Mutational analysis of a minibinder against a DUF6950 domain-containing protein

The target was a DUF6950 domain-containing protein from Hyphomicrobiales.

Target sequence: MRETDALDDYLSEERNHPFEWSSRRNGDCQLFLAGWVERIGWPGAGLPWRNRYSNENEARILLGERGGAVSAWCDLLGPPRMGSAARRGDVGQMAVDGWHLGMICTGTMWVIRAGEGGIRFVRPRTEIIVWDVGFS

Starting minibinder sequence: MSRRLLERILRIIKKLERAANNYDVERVRELSKELDELVEDLTDEDLRGMIEYFLQDFKVVEDPEKLREYKEEHREDIREVIRRLRRRRR

In silico complex, binder last:
């Protein structure tokens, strides 16, 4: 039996959170990732965005000032990992209909902030840009 | 994690497989909703998440052709879940 780790704890906590464009908590798909990396070694990762927007349009504008989701995460975490398998705890971005969907690798699958609230495990059908966060 | 919970989950997943193999769409939906409620008590987030992943389709399946598609799509995940449940019961 695998021992509980920090990601298990984070997912258990986040399962009860609604989806929100609110930047106070980990309510949207990008802040969901921010909350995770803050827990494991990047304190303040979400500070540039928390309390700064309350709807999708405002979020798009603010993220666009950083050059988009991929650019914002590169600024924080450095260059993404290319061509390597993701490991448990790595963060990812997948392009979807003019937006990027943030996700966390569980080792077996990926997990996202679900639009209906909570979290959802998924198997992405397209390439994911991945950052090694040193968790595994 | 409760051994009784794991045994109940395994039993329902096997019933779900049988209902799906018989193309009993309504039964598949019923069992899927029952399983969805039961997994809320799992503390293993990976196992719960894997089960919820395939249940999102089976809970809403409308006809036998879609059931066939979902069976094939999720076959390997279901077998892996069964394997993990059997290991954890030991």
């Amino acid at each position: 039996m695998r021992e509980t780790d920090a990601l298990d704890d984070y997912l258990s906590e986040e399962r009860n959170h609604p989806f929100e464009w609110s930047s106070r908590r980990n309510g949207d798909c990008q802040l969901f990732l921010a909350g995770w990396v803050e827990r494991i070694g990047w304190p303040g990762a979400g500070l540039p965005w928390r309390n700064r927007y309350s709807n999708e349009n405002e979020a798009r504008i603010l993220l666009g000032e950083r050059g988009g989701a991929v650019s914002a995460w590169c600024d924080l975490l450095g260059p993404p990992r290319m061509g390597s398998a993701a490991r448990r705890g790595d963060v990812g971005q997948m392009a979807v209909d003019g937006w990027h969907l943030g996700m966390i690798c569980t080792g077996t699958m990926w997990v996202i902030r679900a639009g209906e609230g909570g979290i959802r495990f998924v198997r992405p059908r397209t390439e994911i840009i991945v950052w090694d966060v040193g968790f595994s | 994690m409760s051994r009784r919970l794991l045994e109940r989950i395994l039993r329902i997943i096997k019933k779900l497989e049988r209902a799906a193999n018989n193309y009993d769409v309504e039964r598949v939906r019923e069992l899927s909703k029952e399983l969805d409620e039961l997994v809320e008590d799992l503390t293993d987030e990976d196992l719960r998440g894997m089960i919820e992943y395939f249940l999102q389709d089976f809970k809403v399946v409308e006809d036998p052709e879609k059931l066939r598609e979902y069976k094939e799509e999720h076959r390997e995940d279901i077998r892996e879940v069964i394997r993990r449940l059997r290991r954890r019961r030991r």

All structures and binding effects were predicted by computation, and none was measured experimentally.

Candidate 1. D46L replaced an aspartate in binder helix 3 that formed salt bridges with target R2 and R88 and lay near the like charge of target D8. Predicted affinity was much lower, and the starting sequence remained the working design. No reliable bound arrangement emerged. A hydrophobic leucine was probably a poor match for this charged patch.

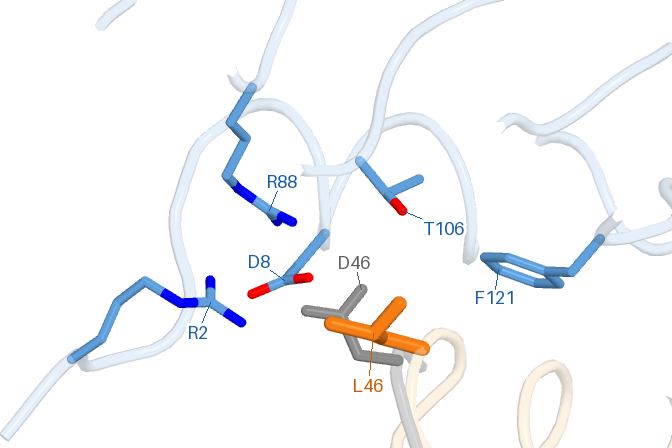
D46L near target R2, D8 and R88, with the old side chain in gray, the new one in orange and target residues in blue. In every panel, a dashed line is a polar contact in that particular model; the text follows the consensus of the predictions, so the two can differ.

Candidate 2. E45M changed a helix 3 glutamate that rested against target S12 and paired with target R15. Predicted affinity was higher, and this became the working design. Methionine contacted target D8, L11, R15 and F121, while its backbone hydrogen-bonded to D8. Binder D46 exchanged its salt bridges for a hydrogen bond to target T106. The flexible, nonpolar side chain apparently gained more through packing than the lost charge pairs had supplied.

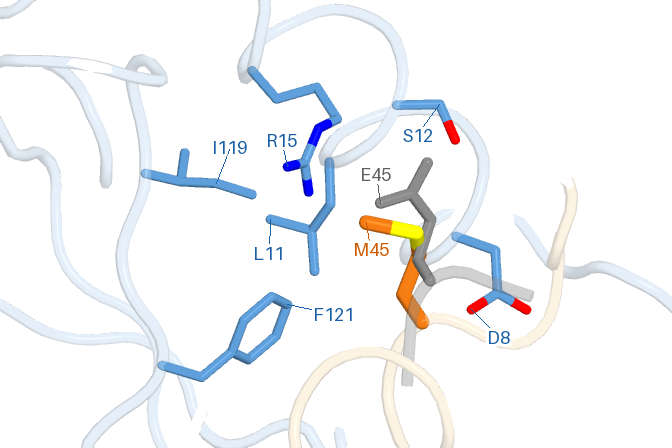
E45M with target D8, L11, S12, R15 and F121.

Candidate 3. M45L/E52R/E73R/R84Y altered the new methionine, two glutamates paired with target R15 and R125, respectively, and an arginine hydrogen-bonded to target T108. The combination lowered predicted affinity and was discarded. Leucine reached target L11, S12 and R15 but missed D8 and F121. Binder R52 and Y84 found no stable partners, and binder R73 placed a positive charge beside target R125. Any of these changes could have contributed.

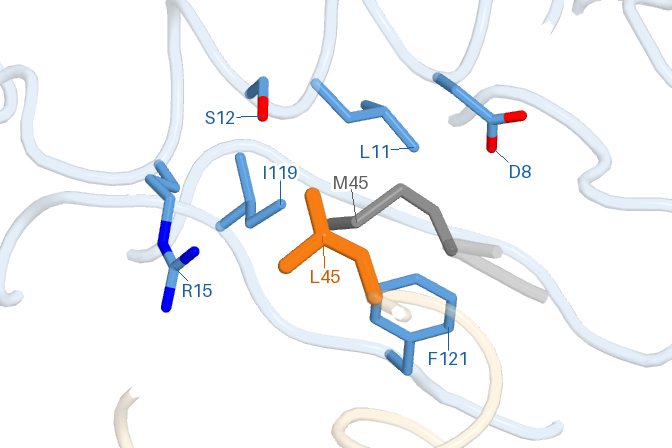
M45L with target D8, L11, S12, R15 and F121.

Candidate 4. M1L/M45S/R48S/Y53Q changed the binder's noncontacting first residue and three helix 3 positions. Besides the packing of M45, binder R48 had lain against the like-charged target R15, and Y53 against target M109, V122 and R123. Predicted affinity fell, so the working design stood. Serine 45 hydrogen-bonded to target D8 and R88, but serine 48 only grazed R15 and glutamine 53 kept just M109. The smaller side chains probably covered too little surface.

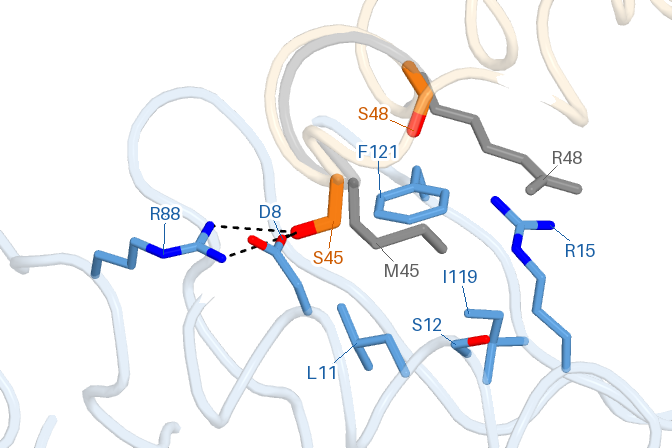
M45S and R48S with target D8, L11, R15, R88 and F121.

Candidate 5. M45S/R48Y replaced the methionine near target D8, L11, R15 and F121, and the arginine alongside target R15. Predicted affinity rose, and both mutations were carried forward. Serine again hydrogen-bonded to target D8 and R88, while tyrosine lay against R15 and F121. An aromatic ring plausibly suited these neighbors, offering a flat surface without charge repulsion. Since M45S also occurred in candidate 4, tyrosine was the likelier contributor, although it was not tested alone.

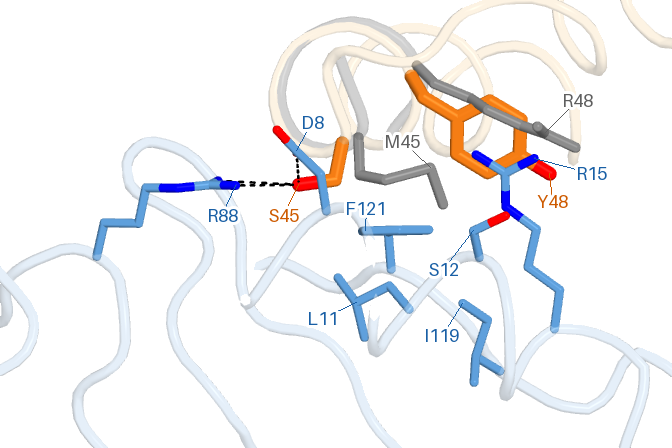
M45S and R48Y with target D8, L11, R15, R88 and F121.

Candidate 6. S45M/M50L/E52N/L55V changed four helix 3 residues. S45 had bonded to target D8 and R88, M50 contacted target T108 and M109, E52 skimmed target F121, and L55 had no consistent partner. The result was higher predicted affinity and a new working design. The binder shifted, with M45 against target D8, L11, S12 and R15, L50 against M109, and V55 still unengaged. Binder N52 hydrogen-bonded to the backbone of target F121, and both N52 and Y53 contacted that residue. Closer engagement of this target strand may have helped, but the four effects were not separated.

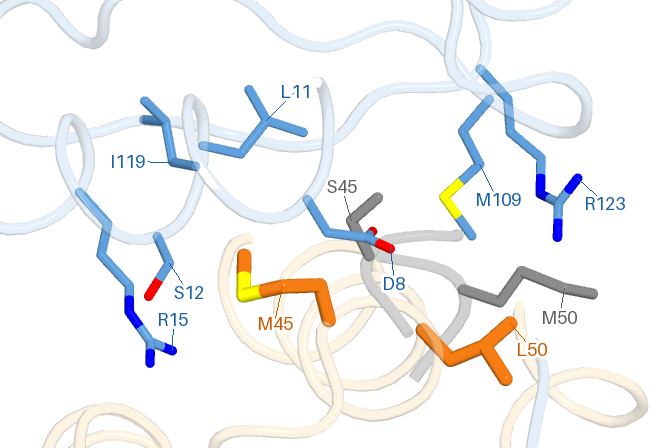
S45M and M50L with target D8, L11, S12, R15 and M109.

Candidate 7. D44V/D46Q/Q56D/D77A altered a loop aspartate close to target M1, the aspartates paired with target R2 and R123, and a glutamine resting on target R120. Predicted affinity dropped sharply, and the mutations were rejected. The complex could not be modelled with confidence. Removing two salt bridges at once was a plausible cause, though no single mutation could be blamed.

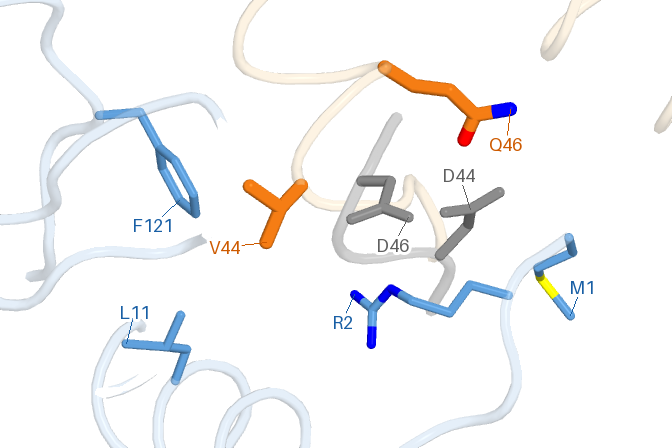
D46Q and D44V, overlaid on the working design's pose, near target M1 and R2.

Candidate 8. L42P changed a binder loop residue whose backbone hydrogen-bonded to target R15. Predicted affinity was lower, and leucine was kept. Proline touched R15 without that bond. Binder E40 and D41 gained polar contacts with R15, but M45 and Y48 lost their packing against it. Proline restricts backbone geometry, and it may have reshaped the loop enough to disturb the neighboring helix.

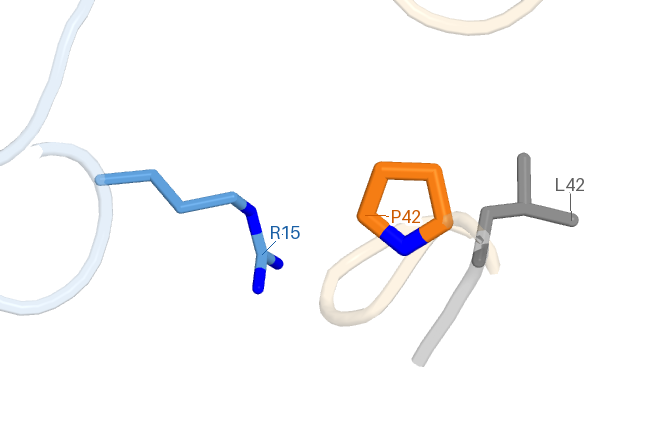
L42P with target R15.

Candidate 9. D46A/Y53F changed the aspartate paired with target R2 and the tyrosine lying across target M109, F121, V122 and R123. Together they lowered predicted affinity, and neither was retained. Phenylalanine preserved all four contacts, whereas alanine scarcely reached R2. The missing salt bridge was the more evident explanation, although the tyrosine hydroxyl might also have mattered.

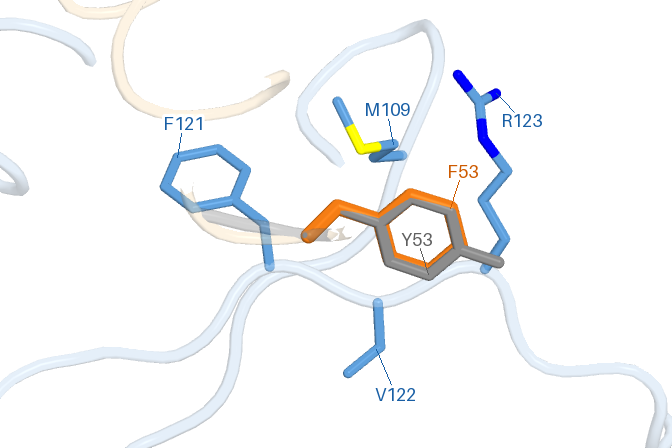
Y53F with target M109, F121, V122 and R123.

Candidate 10. D46Q/Y53V altered the same two positions, which held the salt bridge to target R2 and the ring spanning target M109, F121, V122 and R123. Predicted affinity was far lower, leaving the working design unchanged. No dependable binding geometry was found. Glutamine lacked the charge, and valine was probably too small to replace the ring, besides being less suited to a helix.

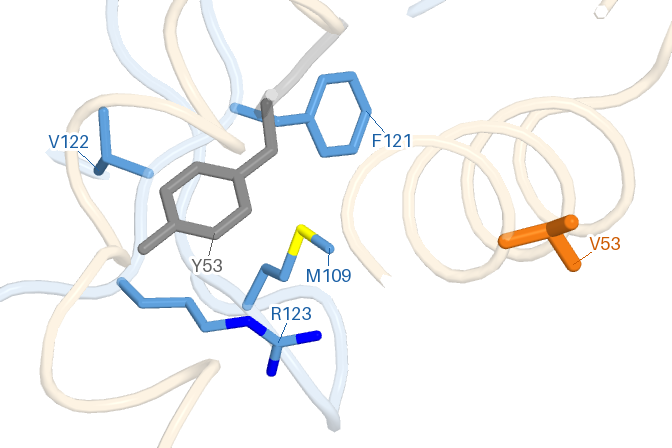
Y53V, overlaid on the working design's pose, with target M109, F121, V122 and R123.

Candidate 11. Y48H/L50M replaced the tyrosine contacting target R15, I119 and F121 and the leucine contacting target M109. A large fall in predicted affinity ruled the pair out. Histidine hydrogen-bonded to R15 but no longer covered I119 or F121, and binder L42 and M45 also lost contacts with R15. Methionine 50 touched target T108 and M109, as it had in earlier working designs, so the smaller, more polar ring was the likelier cause.

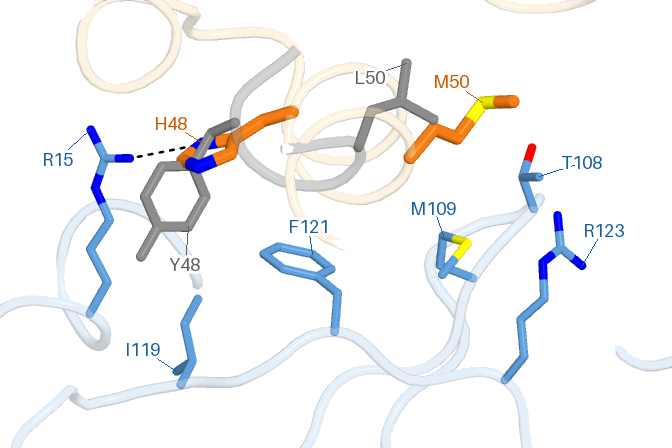
Y48H and L50M with target R15, T108, M109, I119 and F121.

Candidate 12. N52E changed the asparagine that touched target F121 and hydrogen-bonded to its backbone. Predicted affinity declined, and asparagine stayed. Glutamate made no persistent contact, while binder Y53 lost target F121 and binder Q56 lost target R120. This single mutation supported a role for N52 in the gain of candidate 6. Its short amide, which can donate a hydrogen bond as glutamate cannot, probably helped hold the helix against the strand.

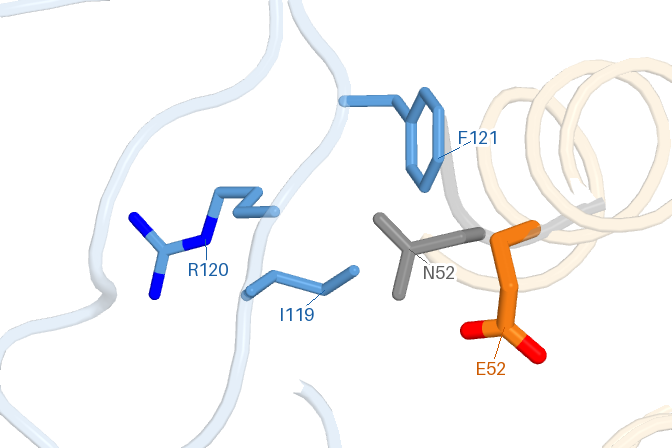
N52E with target I119, R120 and F121.

Candidate 13. D44I/G49Y changed the loop aspartate near target M1 and a helix 3 glycine in slight contact with target M109 and F121. Predicted affinity was much lower, and the candidate was set aside. Its placement on the target was uncertain. A tyrosine may not have fitted where glycine allowed close approach, although a hydrophobic residue in the loop could also have been responsible.

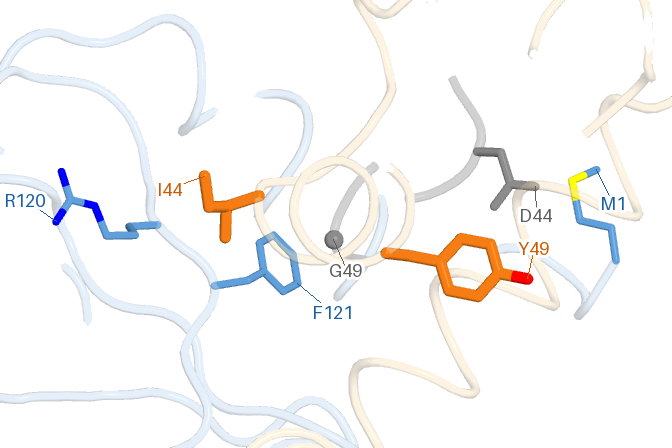
G49Y and D44I, overlaid on the working design's pose, with target M1, R120 and F121.

Candidate 14. M45V/E73Y replaced the methionine against target D8, L11, S12 and R15 and the helix 4 glutamate paired with target R125. Predicted affinity fell steeply, so both original residues remained. Valine retained only L11, and tyrosine merely brushed target R123 and R125. The short, branched valine seemingly offered neither the reach of methionine nor the hydrogen bonding of serine, but the lost salt bridge was a second possible cause.

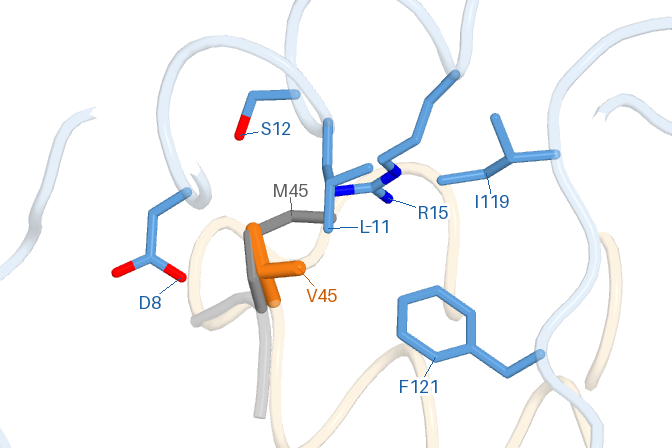
M45V with target D8, L11, S12 and R15.

Candidate 15. E73D shortened the acidic side chain that paired with target R125. Predicted affinity was essentially unchanged, and the working design kept glutamate. Aspartate hardly reached R125, suggesting that the salt bridge itself added little while a negative charge remained nearby. This made M45V the stronger suspect in candidate 14, without clearing E73Y.

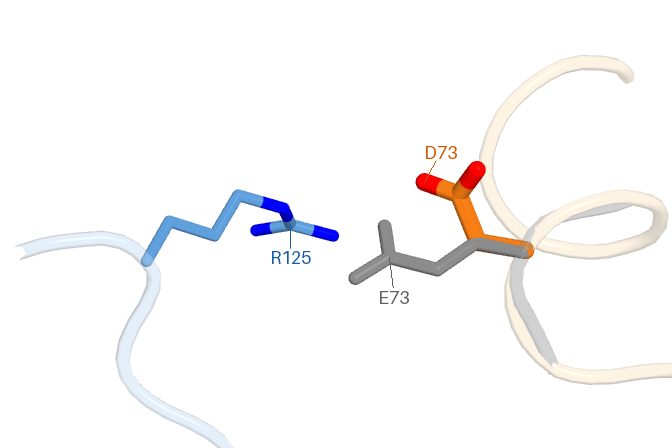
E73D with target R125.

Candidate 16. V39I/E40Y/Y48R/R88G changed two helix 2 residues at the fringe of target R15, the tyrosine on target R15, I119 and F121, and a helix 4 arginine that grazed target M1. Predicted affinity was far lower, and none was adopted. The model gave no trustworthy complex. Restoring arginine at 48 removed the ring and could have reintroduced repulsion with R15, though the other mutations confounded this interpretation.

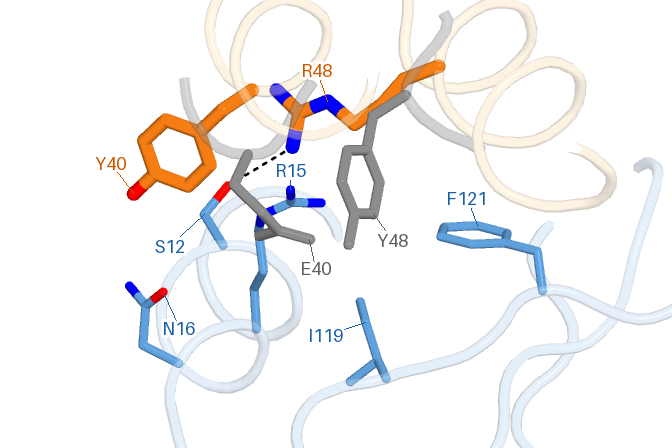
Y48R and E40Y with target R15, N16, I119 and F121.

Candidate 17. Y48F/L50I/Y53G/R88D altered the two tyrosines flanking target F121, the leucine on target M109 and the binder arginine near target M1. Predicted affinity decreased greatly, and the working design was retained. The binder moved: F48 kept only target F121, G53 made no lasting contact, and D46 lost its salt bridge to target R2. New contacts from binder I50 to target T108 and binder D88 to target M1 apparently could not offset the reduced aromatic packing.

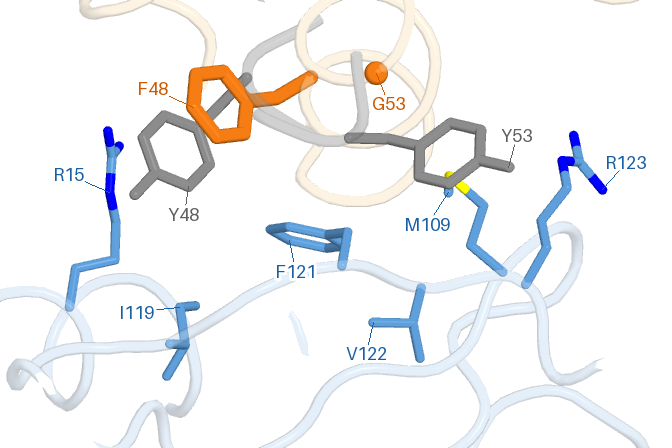
Y48F and Y53G with target R15, M109, I119, F121, V122 and R123.

Candidate 18. E40K reversed the charge of a helix 2 residue that lightly touched target R15 and N16. Predicted affinity was higher, and the mutation was kept. The lysine's backbone hydrogen-bonded to R15. However, glutamate had made the same bond in several rejected candidates, and no new side-chain interaction appeared, so the contacts did not explain the gain.

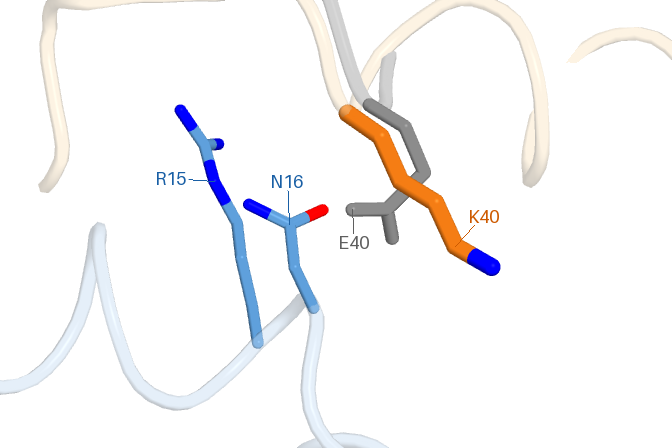
E40K with target R15 and N16.

Candidate 18 was the best design overall, carrying E40K/E45M/R48Y/M50L/E52N/L55V. Its interface was confidently modelled, and its predicted affinity was much higher than that of the starting design.

Final sequence: MSRRLLERILRIIKKLERAANNYDVERVRELSKELDELVKDLTDMDLYGLINYFVQDFKVVEDPEKLREYKEEHREDIREVIRRLRRRRR

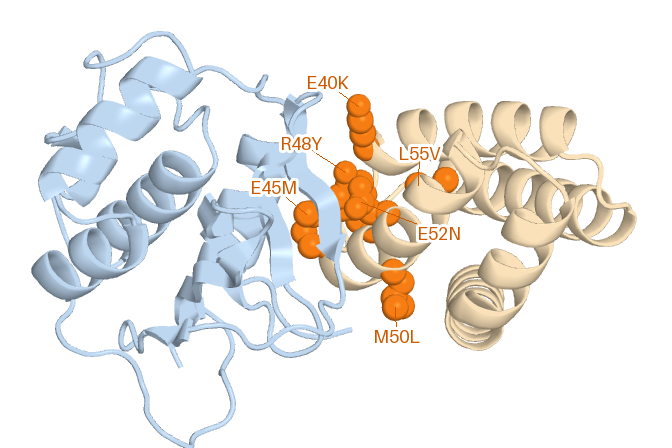
The final complex, with the target in pale blue, the binder in pale orange and side chains that differ from the start as orange spheres.

The predictions favored an interface carried by binder helix 3. Position 45 suited a long, flexible methionine against target D8, L11 and S12, with serine workable alongside Y48. Tyrosine was preferred at 48, against target R15, I119 and F121, and a large aromatic residue at 53, across target M109, F121, V122 and R123. Between them, asparagine at 52 supplied a hydrogen bond to the target backbone. Aspartate was favored at 46, near target R2, since every candidate replacing it had lower predicted affinity. At the edge, the predictions favored lysine at 40 and leucine at 42, both bonding through their backbones to target R15, while 73 accepted either acidic residue.

The predictions argued against leucine at 46, proline at 42 and glutamate at 52, each tested alone. Evidence from combined mutations also discouraged valine at 45, smaller or positively charged residues at 48, loss of the ring at 53, bulk at 49 and hydrophobic residues at 44.